Fitting a helical minibinder to an archaeal JAB domain protein

A binding site made largely of loops poses a mixed chemical problem. Its exposed hydrophobic side chains need covering, yet between them lie polar side chains and backbone groups that are costly to take away from water without a new hydrogen-bond partner. The target here, a JAB domain-containing protein from Archaea, presents such a site to a 71-residue minibinder. All structures and outcomes below come from computation, and none from measurement.

The target sequence, which may be one domain of the protein: MRAIENSEIDSNQVCQNITRGEYQEDEVINSLRILGIQGRWDEVWNVSHALGVEISWIQDAEGTVFVDLGSSGEVRLSAPIGAVLPFRLWIHTHPWTAYWSFTDRTALRNFAGLLEVAIVLGNDHWKRSRCRLKMGEKLPDGIEDPLNMWTEEEIQNYPVISEVTV

The starting binder: MRIRDRDRDRLIEIIETLMVIVLSLMRAALPRLDNPDDDDGEEAAALRAMIRGLIAAYNDLAELEQEVRRA

Co-folded model of the target and the binder:
């Protein structure tokens, strides 16, 4: 499992290959998987932007990561076959702004008690929310806003570490 | 494909009800996965197979809902 976390990905080259139409989808998906594991989330967003689609990155209870490609304006949380519940972390991208859209709120309602942490990536910032329910807990009756089952956390800027590297 | 608005709304309601049921079954199954006293191989394999089926059903229902919304 951890050997892949040390793989070196040149995300600028990945983006250039996508722009040139010189890429294989499975190789891009593998790059996105590794970038997400390494916490290089601004680079995940850059690859998503080059592809012109939103992407979904989800990690299961055993640490296995699954990546799905969506459309230009939407990606759904798809539960991968073979995943071990609960899901630990769901990261998905937006074209620009990190906020919880209607589609995202539907996913948060559906996966409350099945997903521990959700992150949405914007172009220069990201937003996180943690599930308030224990995994496996029955949903409360009468929920009007799915976000009531999820924490409200402040928007985070991407780190500026990339400006320091050679 | 053409579907009247009333029929589309009814189909979406049915699909979403089924999705809620499937998700509820997944939640109910989680505590059993964390119970090592029940890990006799056959029960654990059956539970994992059931969860795989529930995940597949959820994904199929979600895709069907999208198709119905576009109809």

Helix 1 of the binder lays L23, M26, R27 and L30 across a target surface that includes L85, F111 and L114. Helix 2 runs I51, I55, Y58, N59 and Q66 along the target loop spanning R76 to L85 and the nearby N110 and F111. Each variant is made from the best design so far, called the current lead, and compared with it.

The Q66W variant is predicted to bind the target about as well as the starting design. Glutamine at this helix 2 position rests against target R76, whereas tryptophan only grazes it. An aromatic ring can stack on an arginine, but this one finds little purchase, and small contact shifts elsewhere bring no net benefit. Q66 stays.

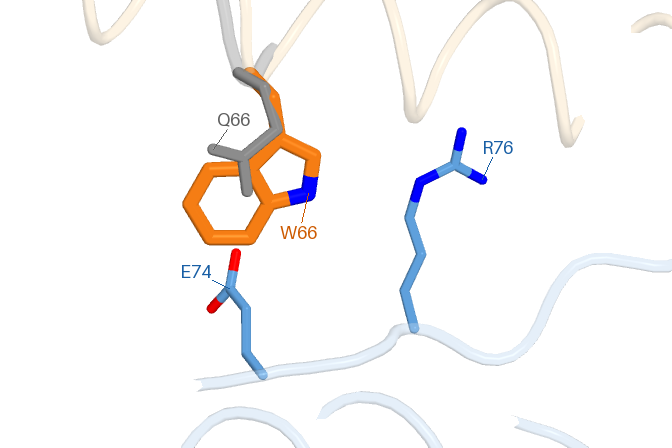
Q66W is shown near target E74 and R76, with the old side chain in gray, the new one in orange and target residues in blue. The close-ups each come from a single predicted structure, whose polar contacts are dashed; some don't hold up in repeat predictions, and the text doesn't count them.

Grafting L23V and R27M onto the current lead greatly loosens its predicted grip. In helix 1, L23 sits against target N110, F111 and L114, while R27 hydrogen-bonds to the backbone of target N110 and A112. Valine shortens the first side chain, and methionine lacks the hydrogen-bond donors of the second. The variant cannot be placed reliably on the target, so its new contacts are unknown. Both edits are dropped.

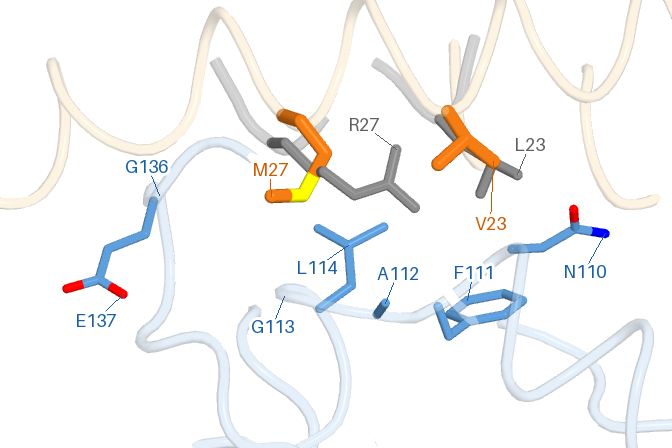
L23V and R27M appear with target N110 through L114, G136 and E137.

If L23I is made, binding is expected to be far poorer. Again no dependable bound arrangement emerges, this time after a single edit. Isoleucine matches leucine in size and is similarly hydrophobic, but like valine it branches next to the backbone. The surface formed by target N110, F111 and L114 therefore seems to select for shape, and L23 is kept.

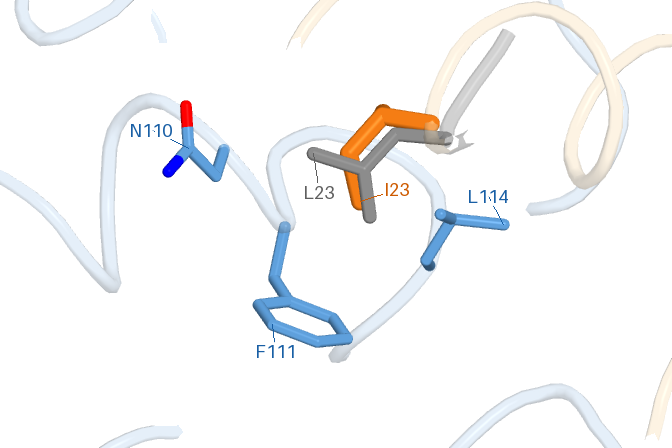
L23I is drawn beside target N110, F111 and L114.

For N35A with N59S, the model expects binding to rise. Binder position 35 lies in a loop and has no lasting target contact as either residue. On helix 2, N59 hydrogen-bonds to target S78 and the backbone of A79, while serine gives up those bonds and nestles against I81. Elsewhere, binder R27, P31 and Y58 gain contacts with target E137, G136 and A79 respectively, and L30 loses target L114. A smaller residue at 59 may let the helices settle better, although neither edit is tested alone. Both pass into the current lead.

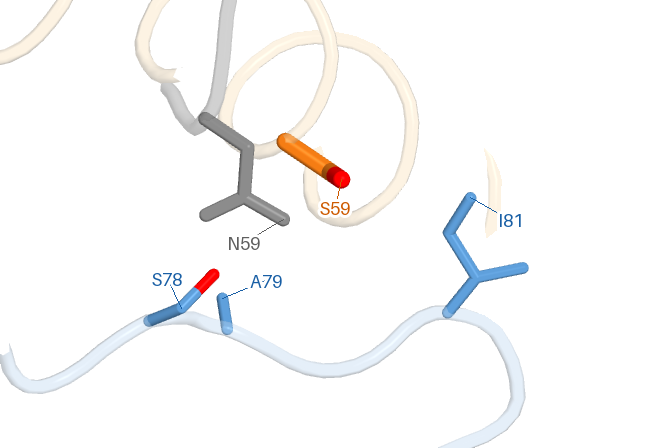
N59S is shown with target S78, A79 and I81.

Put simply, E16D with S59T makes the modelled binder stick less tightly. E16 on helix 1 only brushes target R76, and the shorter aspartate has no steady partner. T59 keeps the contact with target I81 and adds a hydrogen bond to the A79 backbone, while binder R27 loses target E137. Threonine's extra methyl may crowd the loop, but the edit at 16 could also contribute. An added hydrogen bond evidently does not guarantee a gain, and neither edit is kept.

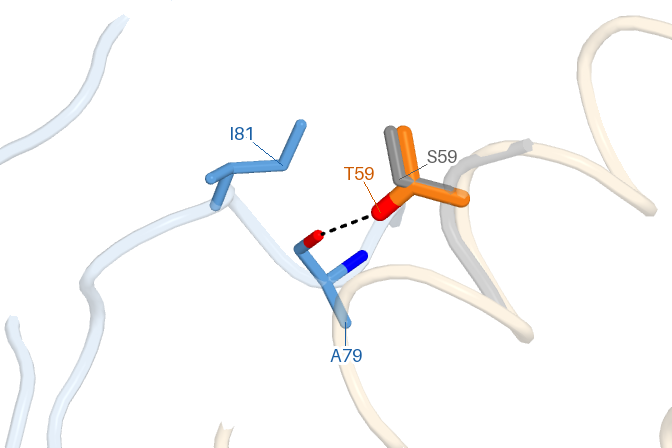
S59T is shown next to target A79 and I81.

All told, the V20P variant is predicted to bind much like the current lead. V20 on helix 1 skims target N110, and proline loses even that. Binder R27 and Y58 also lose their contacts with target E137 and A79. Proline usually strains a helix, and the contacts do not explain why it is tolerated here. V20 remains.

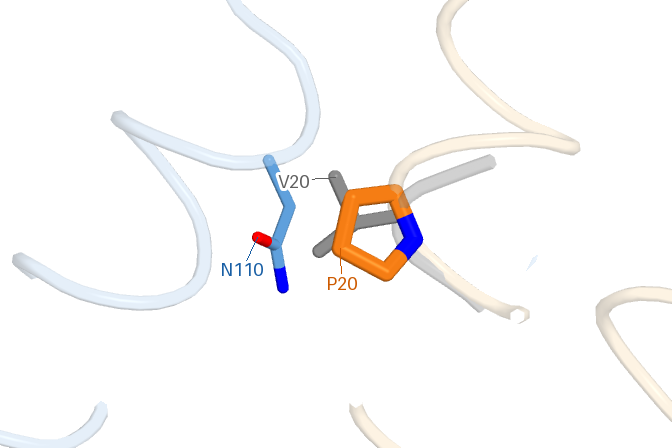
V20P is drawn with target N110.

Introducing L30Q and Y58E sharply weakens the computed hold on the target. L30 on helix 1 covers target L85, P86, M135 and G136, of which glutamine retains only L85 and M135. Nearby, binder R27 gains target G113 but loses G136, E137 and L139. On helix 2, Y58 lies against target A79 and F111, whereas glutamate meets S78 and A79 and hydrogen-bonds to the A79 backbone. A polar amide on a hydrophobic patch is a plausible cost, as is a partly buried charge, and this pair cannot separate the two. Both are discarded.

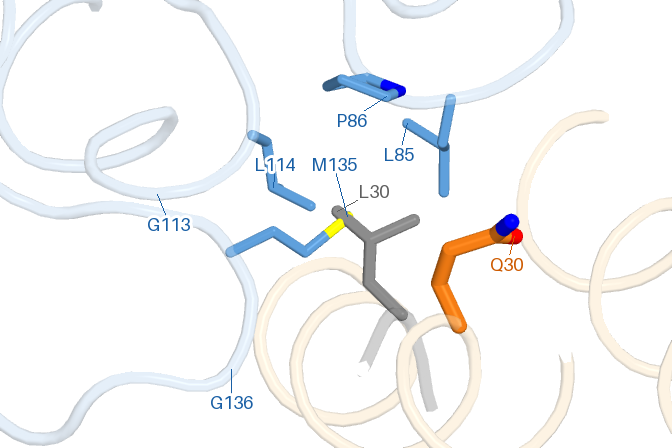
L30Q appears among target L85, P86, G113, L114, M135 and G136.

If Q66M is made, predicted binding is comparable. In the current lead, Q66 makes only glancing contact with target R76, and methionine does the same. Together with the tryptophan result, this suggests that position 66 contributes little. The current lead is unchanged.

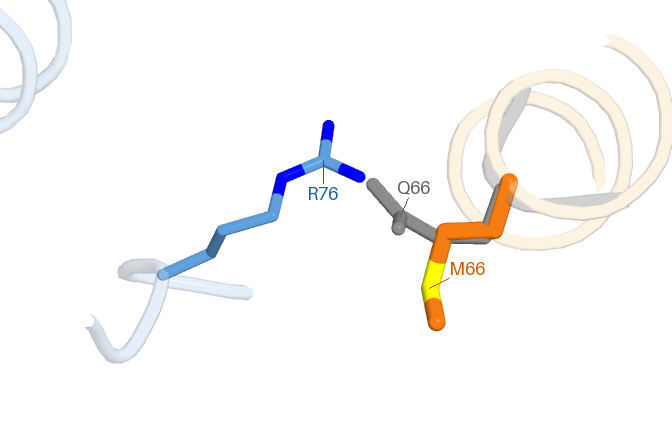
Q66M is shown beside target R76.

For R27I with I51L, the model expects binding to hold. Isoleucine at 27 still lies against target L114 and G136, but loses arginine's backbone hydrogen bonds and its reach to E137 and L139. On helix 2, leucine at 51 touches target L85 more lightly than isoleucine does. Unless the edits offset each other, arginine's hydrogen bonds seem dispensable when a suitable aliphatic group fills the space. With no gain, R27 and I51 stay.

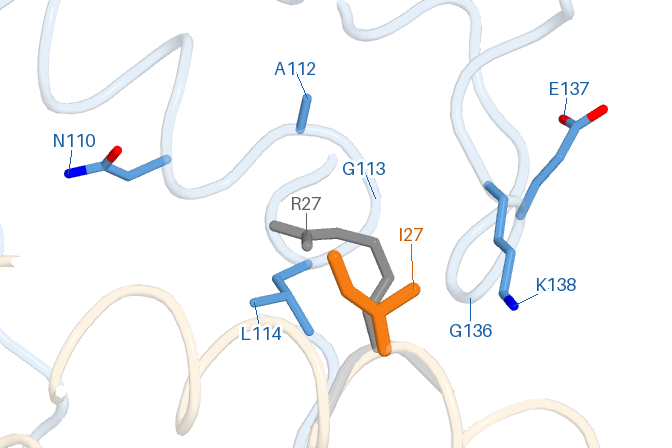
R27I is drawn with target N110, A112 through L114, and G136 through K138.

Together, L30W and I51V make the binder stick far less tightly in the model. Tryptophan meets the same target residues as L30, namely L85, P86, M135 and G136, and valine still rests on L85, so the contacts alone do not explain the drop. The indole may be too bulky, or the shorter valine may cover L85 less well. Neither edit is carried forward.

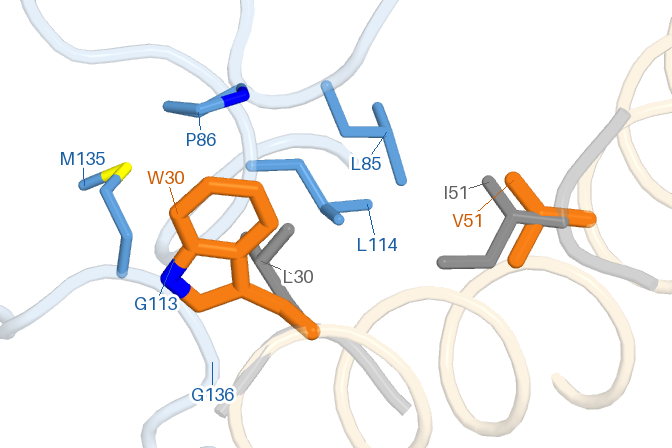
L30W and I51V are shown with target L85, P86, G113, L114, M135 and G136.

The R27F variant is predicted to bind much more weakly. Arginine lies along target L114 and the loop around G136, but with phenylalanine the model finds no trustworthy placement for the binder. Lost hydrogen bonds are unlikely to be the whole reason, since the variant carrying isoleucine also lacks them and holds up. More probably, a broad, rigid ring does not fit this space. R27 is retained.

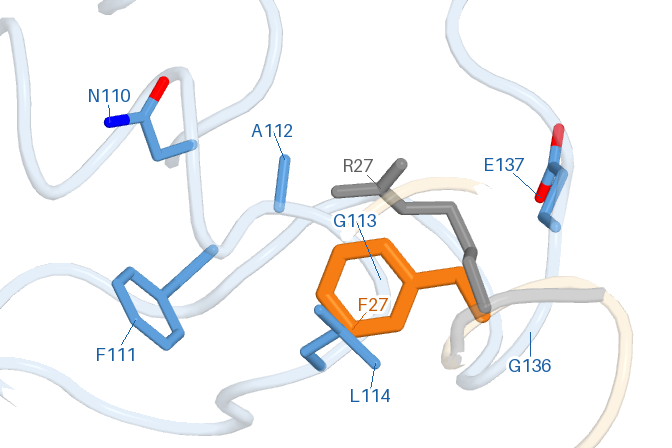
R27F is overlaid on the current lead's pose, with target N110 through L114, G136 and E137.

Grafting S59A onto the current lead leaves its predicted grip essentially unchanged. Alanine sits against target I81 just as serine does, which suggests that small size matters more here than the hydroxyl group. S59 stays.

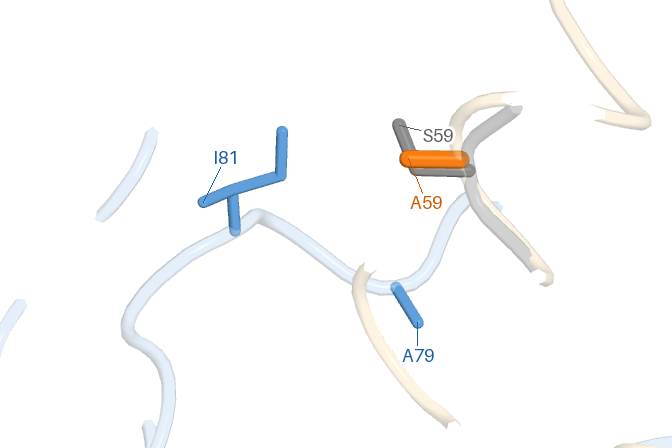
S59A appears beside target A79 and I81.

If Y58H is made, binding is expected to be better. Tyrosine leans on target A79 and F111, whereas histidine leaves F111, lies against S78 and A79, and hydrogen-bonds to the A79 backbone. A compact ring with polar nitrogens seems well suited to this loop edge. Glutamate makes the same contacts in the much poorer variant carrying L30Q, so either that partner edit masks a benefit or histidine's largely neutral ring suits the spot better than a carboxylate. Y58H joins the current lead.

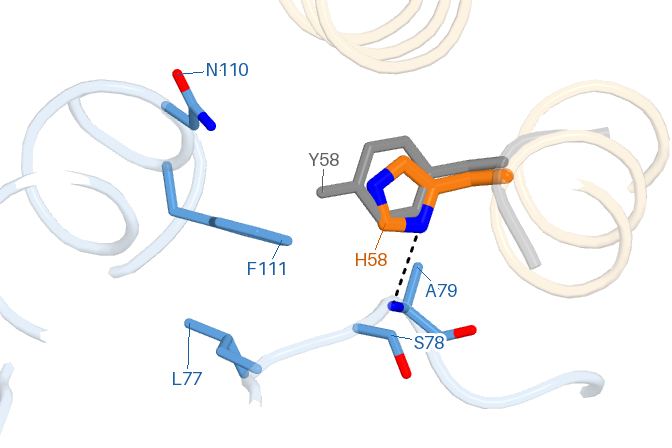
Y58H is shown with target L77, S78, A79, N110 and F111.

For S59L, the model expects binding to fall steeply. Leucine still contacts target I81, so no lost partner accounts for the result. Crowding is the likely cause, and it fits the other variants at this position: serine and alanine fare alike, while designs with asparagine or threonine fare worse, though each of those also differs at another site. S59 is kept.

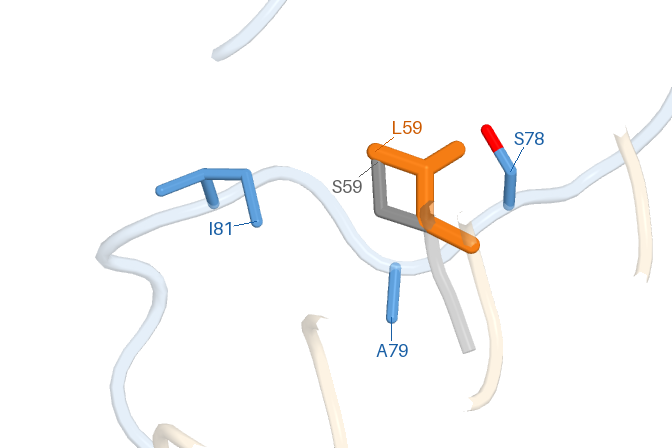
S59L is drawn next to target S78, A79 and I81.

Put simply, A62S leaves the modelled binder sticking about as before. A62 on helix 2 lightly brushes target S78, and serine adds an equally faint touch on R76. Such marginal contacts apparently count for little, and the edit is not adopted.

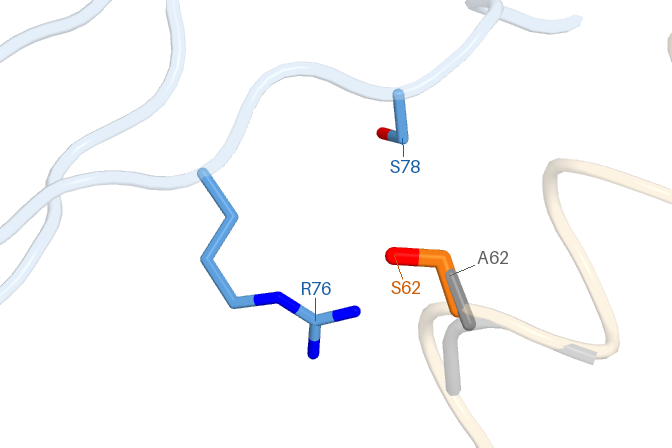
A62S is shown near target R76 and S78.

All told, the E65V variant shows no clear change in predicted binding. E65 on helix 2 forms a salt bridge with target R76, while valine has no persistent contact. Ion pairs at the rim of an interface compete with water and often add little, which may be the case here. E65 stays.

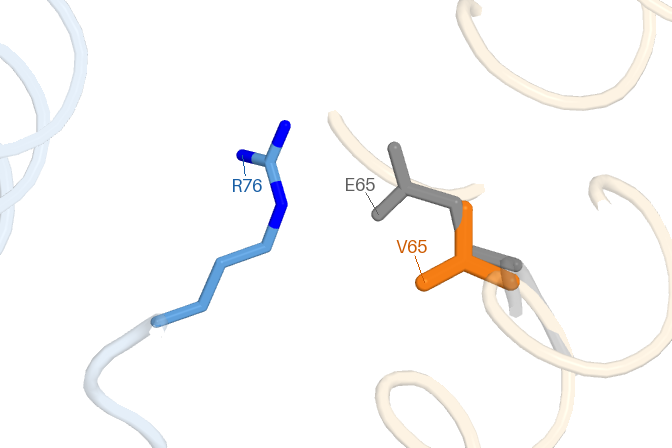
E65V is drawn with target R76.

The best design overall carries N35A, Y58H and N59S, and is predicted to bind better than the starting binder, with a confidently modelled interface.

Its sequence: MRIRDRDRDRLIEIIETLMVIVLSLMRAALPRLDAPDDDDGEEAAALRAMIRGLIAAHSDLAELEQEVRRA

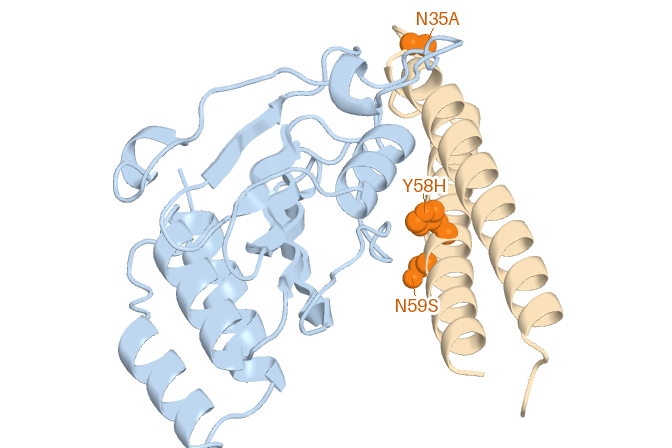
The whole final complex is shown with the target in pale blue, the binder in pale orange and the side chains changed by N35A, Y58H and N59S as orange spheres.

On helix 1, the predictions favor a closely fitted hydrophobic face: leucine at 23 against target N110, F111 and L114, and leucine at 30 against L85, P86, M135 and G136. Arginine suits position 27, where isoleucine also appears tolerable. Binder M26 and I55, both untested, and I51 complete the cover over target L85. On helix 2, the predictions favor histidine at 58, bonded to the target A79 backbone, and a small serine or alanine at 59 beside I81. Binder positions 62, 65 and 66, near target R76, are indifferent to the edits tried.

The predictions argue against branching next to the backbone at 23, phenylalanine at 27 and bulk at 59. Less certainly, because the evidence comes from paired edits, they also argue against a polar or oversized residue at 30. Side-chain shape and size seem to matter more to this target than simply adding hydrogen bonds or hydrophobic bulk.